# Substitutions in a minibinder against an Acidianus PadR-like regulator

The target was a PadR-like family transcriptional regulator from Acidianus, possibly a single domain of it.

Target sequence: MQNNIKFELRTYHVHFHRGRGLRHIILYLLYTNGPLTGAEIMEKVEESSMGMWRPSPGSVYPMIRELEAEGLIEVVKTEGTKKYYGLTNKGKELLGGIPKERRIDNAITELESLVDYILDNWDSLNSEEKDRIRKIVEKLKSVS

Starting binder: SVDEIIEELEEEFLEFLYRLAQDLFDANGGFNPSFMIEMVSDLVEDFKEDIEKLREKLKKENQ

All structures and effects described here came from computation, and none was measured in an experiment.

## L43I and F47M

The first mutant combined L43I with F47M and was computed to be strongly unfavorable relative to the starting design, which remained the template. In the binder's second helix, Leu43 had nestled against target Phe16, Gly21, Ile25 and Trp53, while Phe47 only grazed target Met52. The mutant could not be placed reliably. Isoleucine, which branches close to the backbone, may have fitted the leucine site poorly, but F47M could also have contributed.

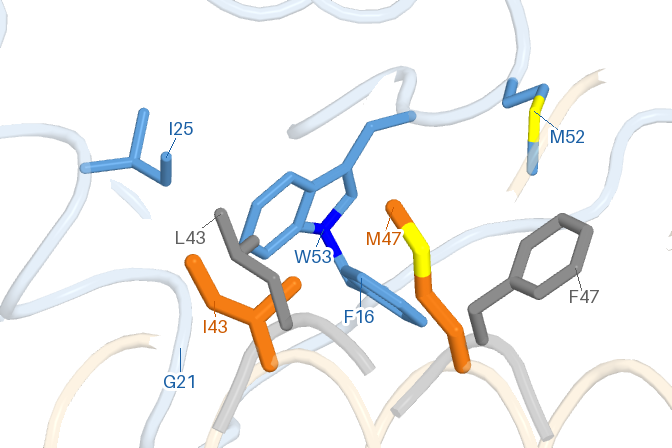
L43I and F47M near target Phe16, Gly21, Ile25, Met52 and Trp53, with old side chains gray, new ones orange and target residues blue. Only one of the repeated predictions is pictured each time, with dashes for its possible hydrogen bonds; the discussion ignores those that don't recur across predictions.

## R19L and A27F

Together, R19L and A27F were expected to hurt. Arg19, in the binder's first helix, had hydrogen-bonded to the backbone of target Ser48 and rested on Met50, and Ala27, in the binder's loop, had met target Tyr31. Leucine cannot make that side-chain bond, and phenylalanine may have crowded the loop, though the mutant's position was too uncertain to confirm either explanation.

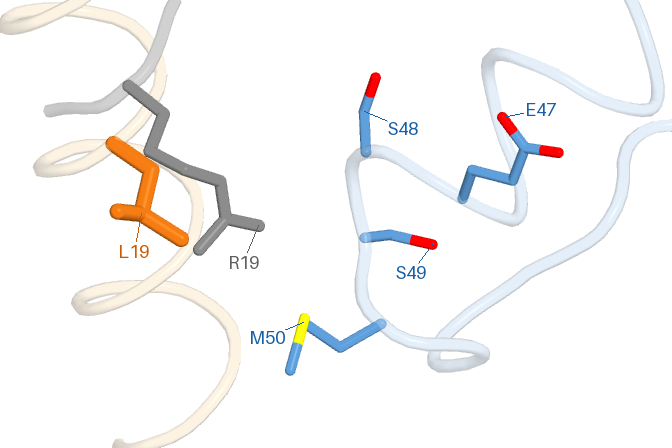
R19L beside target Glu47, Ser48, Ser49 and Met50.

## F35I and L54I

The pair F35I and L54I was computed to be highly unfavorable. On the second helix, binder Phe35 had contacted target His24, Leu27, Leu94 and Leu95, and binder Leu54 had lain against target Tyr12. No dependable complex emerged. Both substitutions preserved hydrophobicity, suggesting that shape or helix preference mattered at one or both sites.

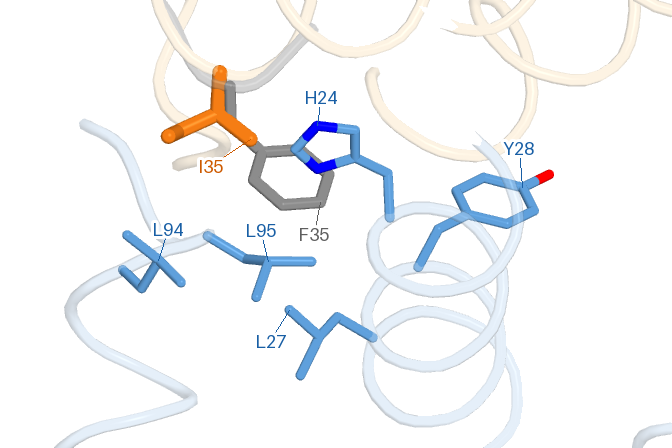
F35I, overlaid on the template's pose, among target His24, Leu27, Tyr28, Leu94 and Leu95.

## E38S

On its own, E38S was computed to be neutral and was not kept. Glu38 of the binder's second helix had leaned on target His24, which the shorter serine scarcely reached. Elsewhere, binder Glu45 gained contact with target Arg20, and binder Glu12 lost its salt bridge to target Lys6. The long side chain at position 38 appeared dispensable.

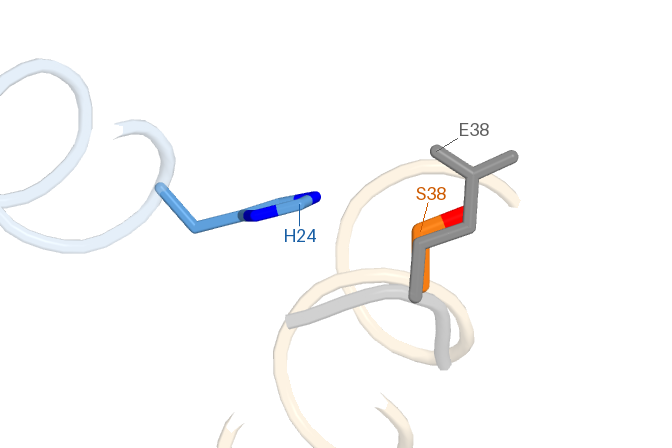
E38S next to target His24.

## D46E and E61I

Combining D46E with E61I was expected to help, and this mutant became the template. Both positions lay in the second helix. Binder Asp46 had formed a salt bridge with target Arg20 and a hydrogen bond to the Gly21 backbone, whereas the longer glutamate lay against target Phe16. Binder Glu61 had hydrogen-bonded to target Tyr12, while isoleucine contacted target Glu8.

Binder Lys57 also left target Tyr12 for a salt bridge with target Glu8, and binder Val2 and Leu58 reached target Ile5. The added nonpolar contact may have outweighed the lost polar bonds, but neither substitution was tested alone.

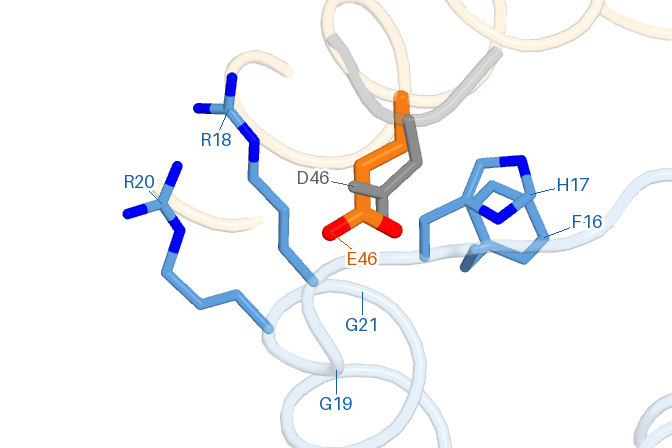
D46E beside the target stretch from Phe16 to Gly21.

## E15F

The substitution E15F was expected to make little difference, and the template stayed. Glu15 of the binder's first helix had only brushed target Met50, and phenylalanine found no lasting partner. A large hydrophobic group presumably offered little without a surface to cover.

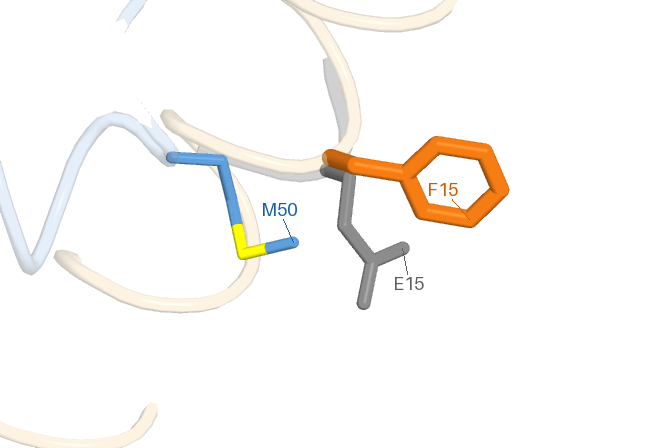
E15F near target Met50.

## F16N, L24Q and D42Q

A mutant carrying F16N, L24Q and D42Q was expected to hurt severely. In the first helix, binder Phe16 had covered target Ser48 and Ser49, and binder Leu24 had met target Tyr28 and Tyr31. In the second, Asp42 had made a salt bridge to target Arg20 and a hydrogen bond to His24. The amides removed both nonpolar surface and a complementary charge. Either loss could have mattered, and the mutant had no trustworthy placement.

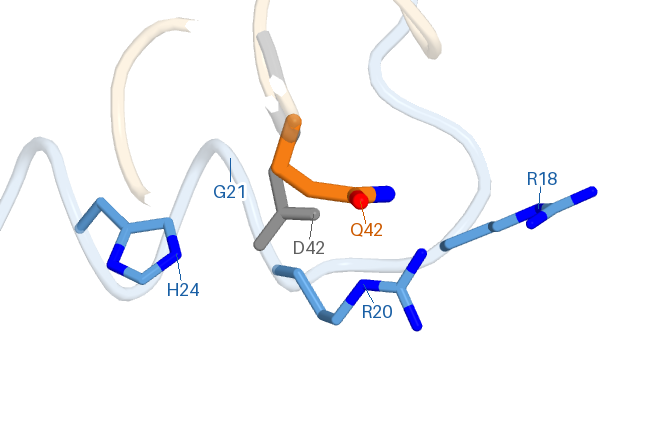
D42Q, superimposed on the template's pose, with target Arg18, Arg20, Gly21 and His24.

## L54M

The single substitution L54M was computed to be very unfavorable. Binder Leu54 had sat against target Leu9 and Tyr12, and with methionine the binding arrangement became uncertain. The site seemed to prefer leucine's shape to a flexible, unbranched chain, which was also consistent with the earlier mutant containing L54I.

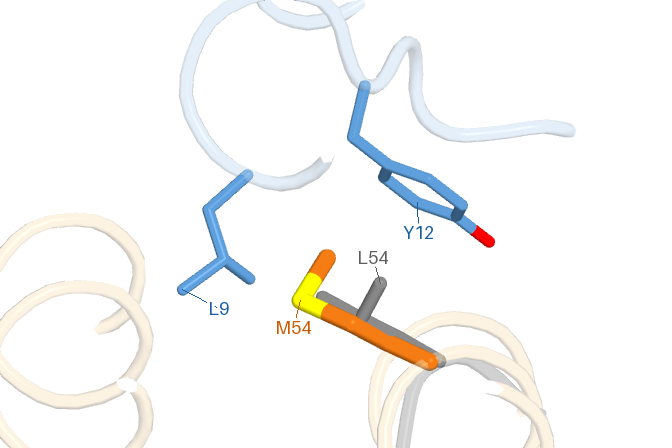
L54M, laid onto the template's pose, beside target Leu9 and Tyr12.

## E12R and N62A

Introducing E12R and N62A was computed to be favorable, and both were carried forward. Glu12 in the binder's first helix had hardly reached target Met50 and Met52. Arginine hydrogen-bonded to the Met50 backbone and lay along Met52, as suits a long side chain tipped with hydrogen-bond donors. Near the binder's C terminus, Asn62 had skimmed target Met1 and Ile5, and alanine skimmed only Met1.

Among other shifts, binder Met39 gained contact with target Tyr28. Arginine offered a plausible explanation for the gain, although its effect was not isolated.

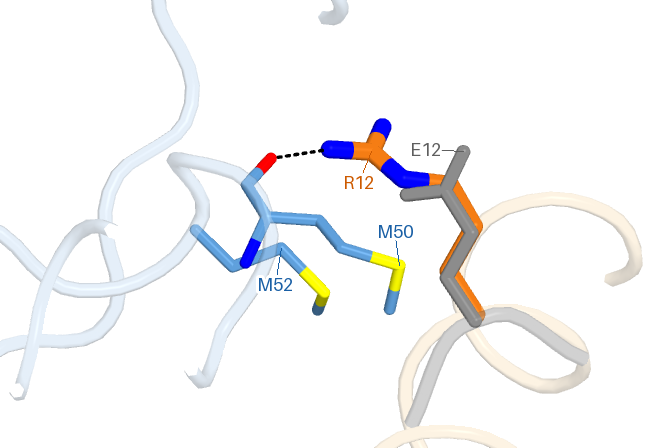
E12R with target Met50 and Met52.

## E15L and N32S

The E15L and N32S mutant was expected to hurt greatly. Binder Glu15 now rested on target Met50, which leucine only grazed. In the loop, binder Asn32 had bonded through its side chain to the backbone of target Leu94, and through its backbone to Leu95 and Gly96. Serine retained only the Leu95 interactions, and binder Leu9 also lost target Tyr12. Serine may have been too short to secure the loop, though E15L could have shared the blame.

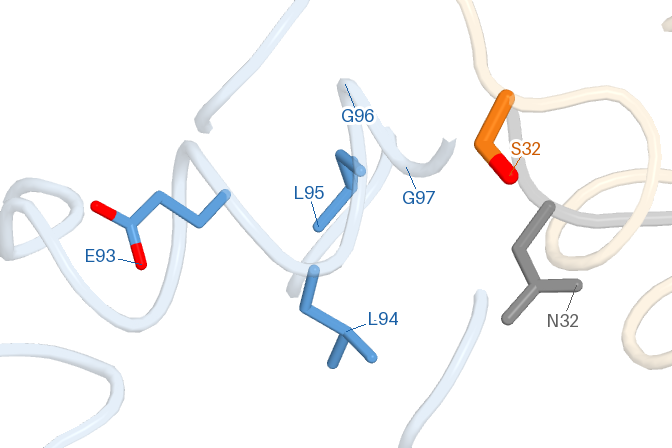
N32S alongside the target stretch from Glu93 to Gly97.

## I5S and E49V

Pairing I5S with E49V was computed to be unfavorable. Ile5 of the binder's first helix had touched the target's Ile5 and Leu9, and serine kept only the Leu9 contact. At binder position 49 in the second helix, neither glutamate nor valine had a steady partner. Lost hydrophobic contact or valine's weaker helix preference could have explained the result.

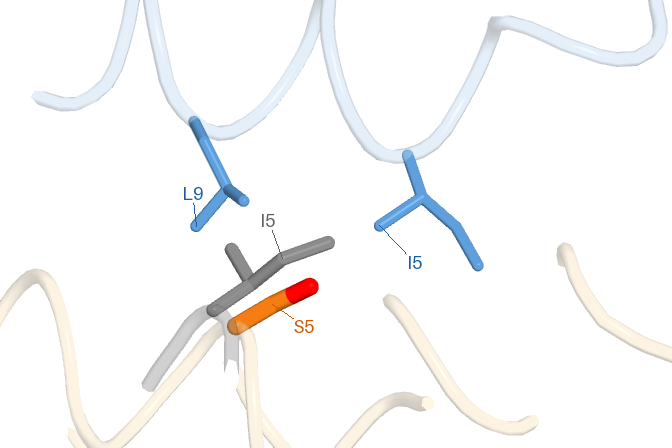
Binder substitution I5S near target Ile5 and Leu9.

## E38S, D50G and I61E

Together, E38S, D50G and I61E were expected to help, giving a new template with the original glutamate restored at position 61. Binder position 38 remained marginal to target His24. Binder Asp50, in the second helix, had hydrogen-bonded to the backbone of target His15, while glycine only brushed Val14 and His15. Binder Ile61 had contacted target Asn4 and Glu8, whereas glutamate had no stable partner.

These local losses did not explain the gain. A shift in fit may have done so, since binder Glu4, Ile5 and Glu8 gained contacts with target Ile5, Tyr12 and Leu9, respectively, although other contacts disappeared.

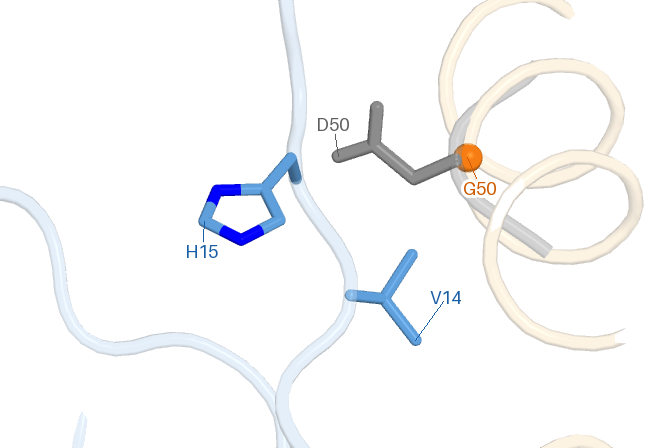
D50G near target Val14 and His15, with the old binder overlaid on the new pose.

## L20T

The substitution L20T was computed to be favorable and joined the template. Leu20 in the binder's first helix had contacted target Ile25 and Tyr28, and threonine kept only Tyr28. Binder Arg12 regained contact with target Met52, while binder Met39 lost target Tyr28. A smaller residue perhaps let the helix settle differently, but the contacts gave no clear reason.

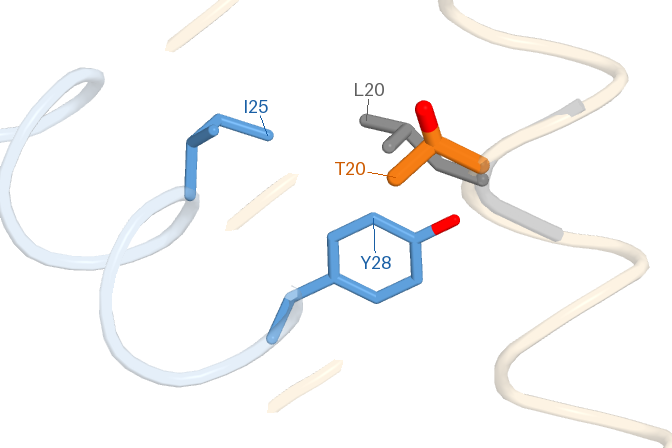
L20T beside target Ile25 and Tyr28, with the old binder superimposed on the new pose.

## L9V and F35M

Making both L9V and F35M was expected to hurt substantially. In the first helix, binder Leu9 had touched target Met52, while binder Phe35 had lain against target His24, Leu27 and Leu95. No reliable complex was predicted. Both mutants that removed the Phe35 ring fared badly, suggesting that it mattered, though each carried another substitution.

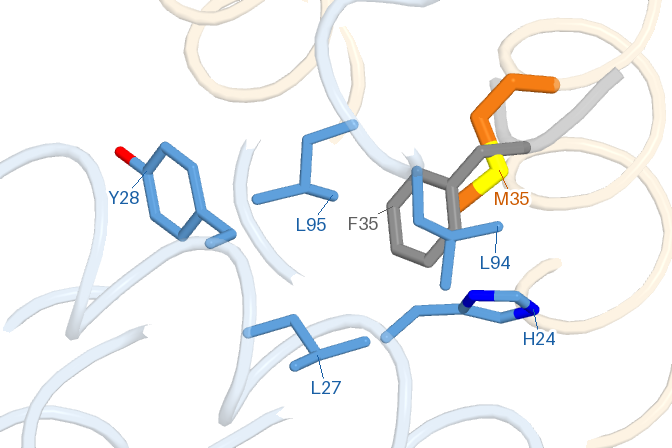
F35M among target His24, Leu27, Tyr28, Leu94 and Leu95.

## D23H and K57E

The combination of D23H and K57E was computed to be about neutral and was not adopted. At position 23 in the binder's first helix, histidine preserved aspartate's contact and hydrogen bond with target Tyr28, suggesting that a negative charge was unnecessary there. Neither lysine nor glutamate at binder position 57 engaged the target steadily. Binder Arg12 lost contact with target Leu9.

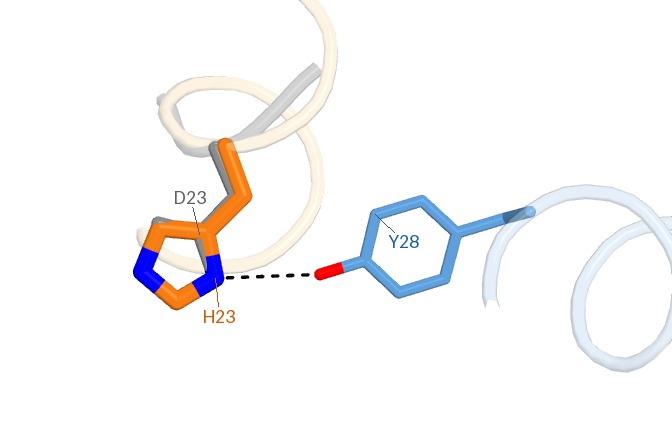
D23H next to target Tyr28.

## F16P, F25W and E49K

The mutant with F16P, F25W and E49K was computed to be strongly unfavorable. Binder Phe16 had contacted target Ile25, Ser48, Ser49 and Trp53, and Phe25 on the same helix had grazed target Arg103. In this template, binder Glu49 formed a salt bridge with target Arg18. Proline may have disrupted the helix, and lysine may have repelled Arg18, but the mutant's placement was unreliable and the three effects could not be separated.

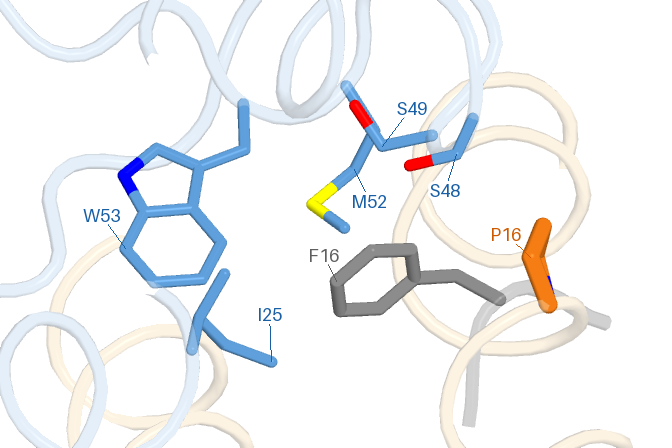
F16P, overlaid on the template's pose, with target Ile25, Ser48, Ser49, Met52 and Trp53.

## The resulting design

The best design overall was the template obtained with L20T. It carried E12R, L20T, E38S, D46E, D50G and N62A, had a confidently modelled interface, and was computed to be far more favorable than the start.

Final binder: SVDEIIEELEERFLEFLYRTAQDLFDANGGFNPSFMISMVSDLVEEFKEGIEKLREKLKKEAQ

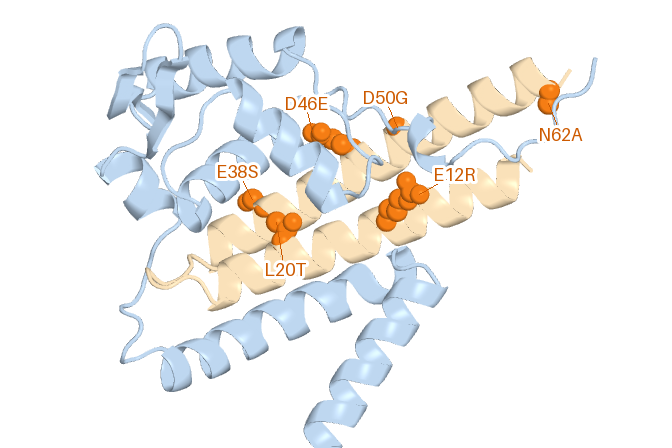
The whole final complex, with the target pale blue, the binder pale orange and side chains that differ from the start as orange spheres.

## What this target wants from a binder

The predictions favored well-fitted hydrophobic side chains along both binder helices: Phe16 and Leu43 around target Ile25 and Trp53, Leu24 against target Tyr28 and Tyr31, Phe35 against target His24, Leu27 and Leu95, and Ile5 by target Leu9 and Tyr12. The evidence for these came from combined substitutions. Leucine was directly favored over methionine at binder position 54, although it was not among the final contacts.

Around this core, the favored design used polar side chains to reach the target's backbone: binder Arg12 to Met50, Asn32 to Leu94 and, in the final model, Glu46 to Arg20 and Gly21. Acidic binder residues Asp42, Glu45 and Glu49 complemented target Arg20 and Arg18. By target Tyr28, threonine was preferred to leucine at binder position 20, and position 23 appeared to accept either aspartate or histidine.

The predictions argued against reshaping the hydrophobic anchors or making them polar, shortening Asn32, removing the acids facing the target's arginines, or placing proline within a helix. Added bulk at binder position 15 brought no predicted benefit.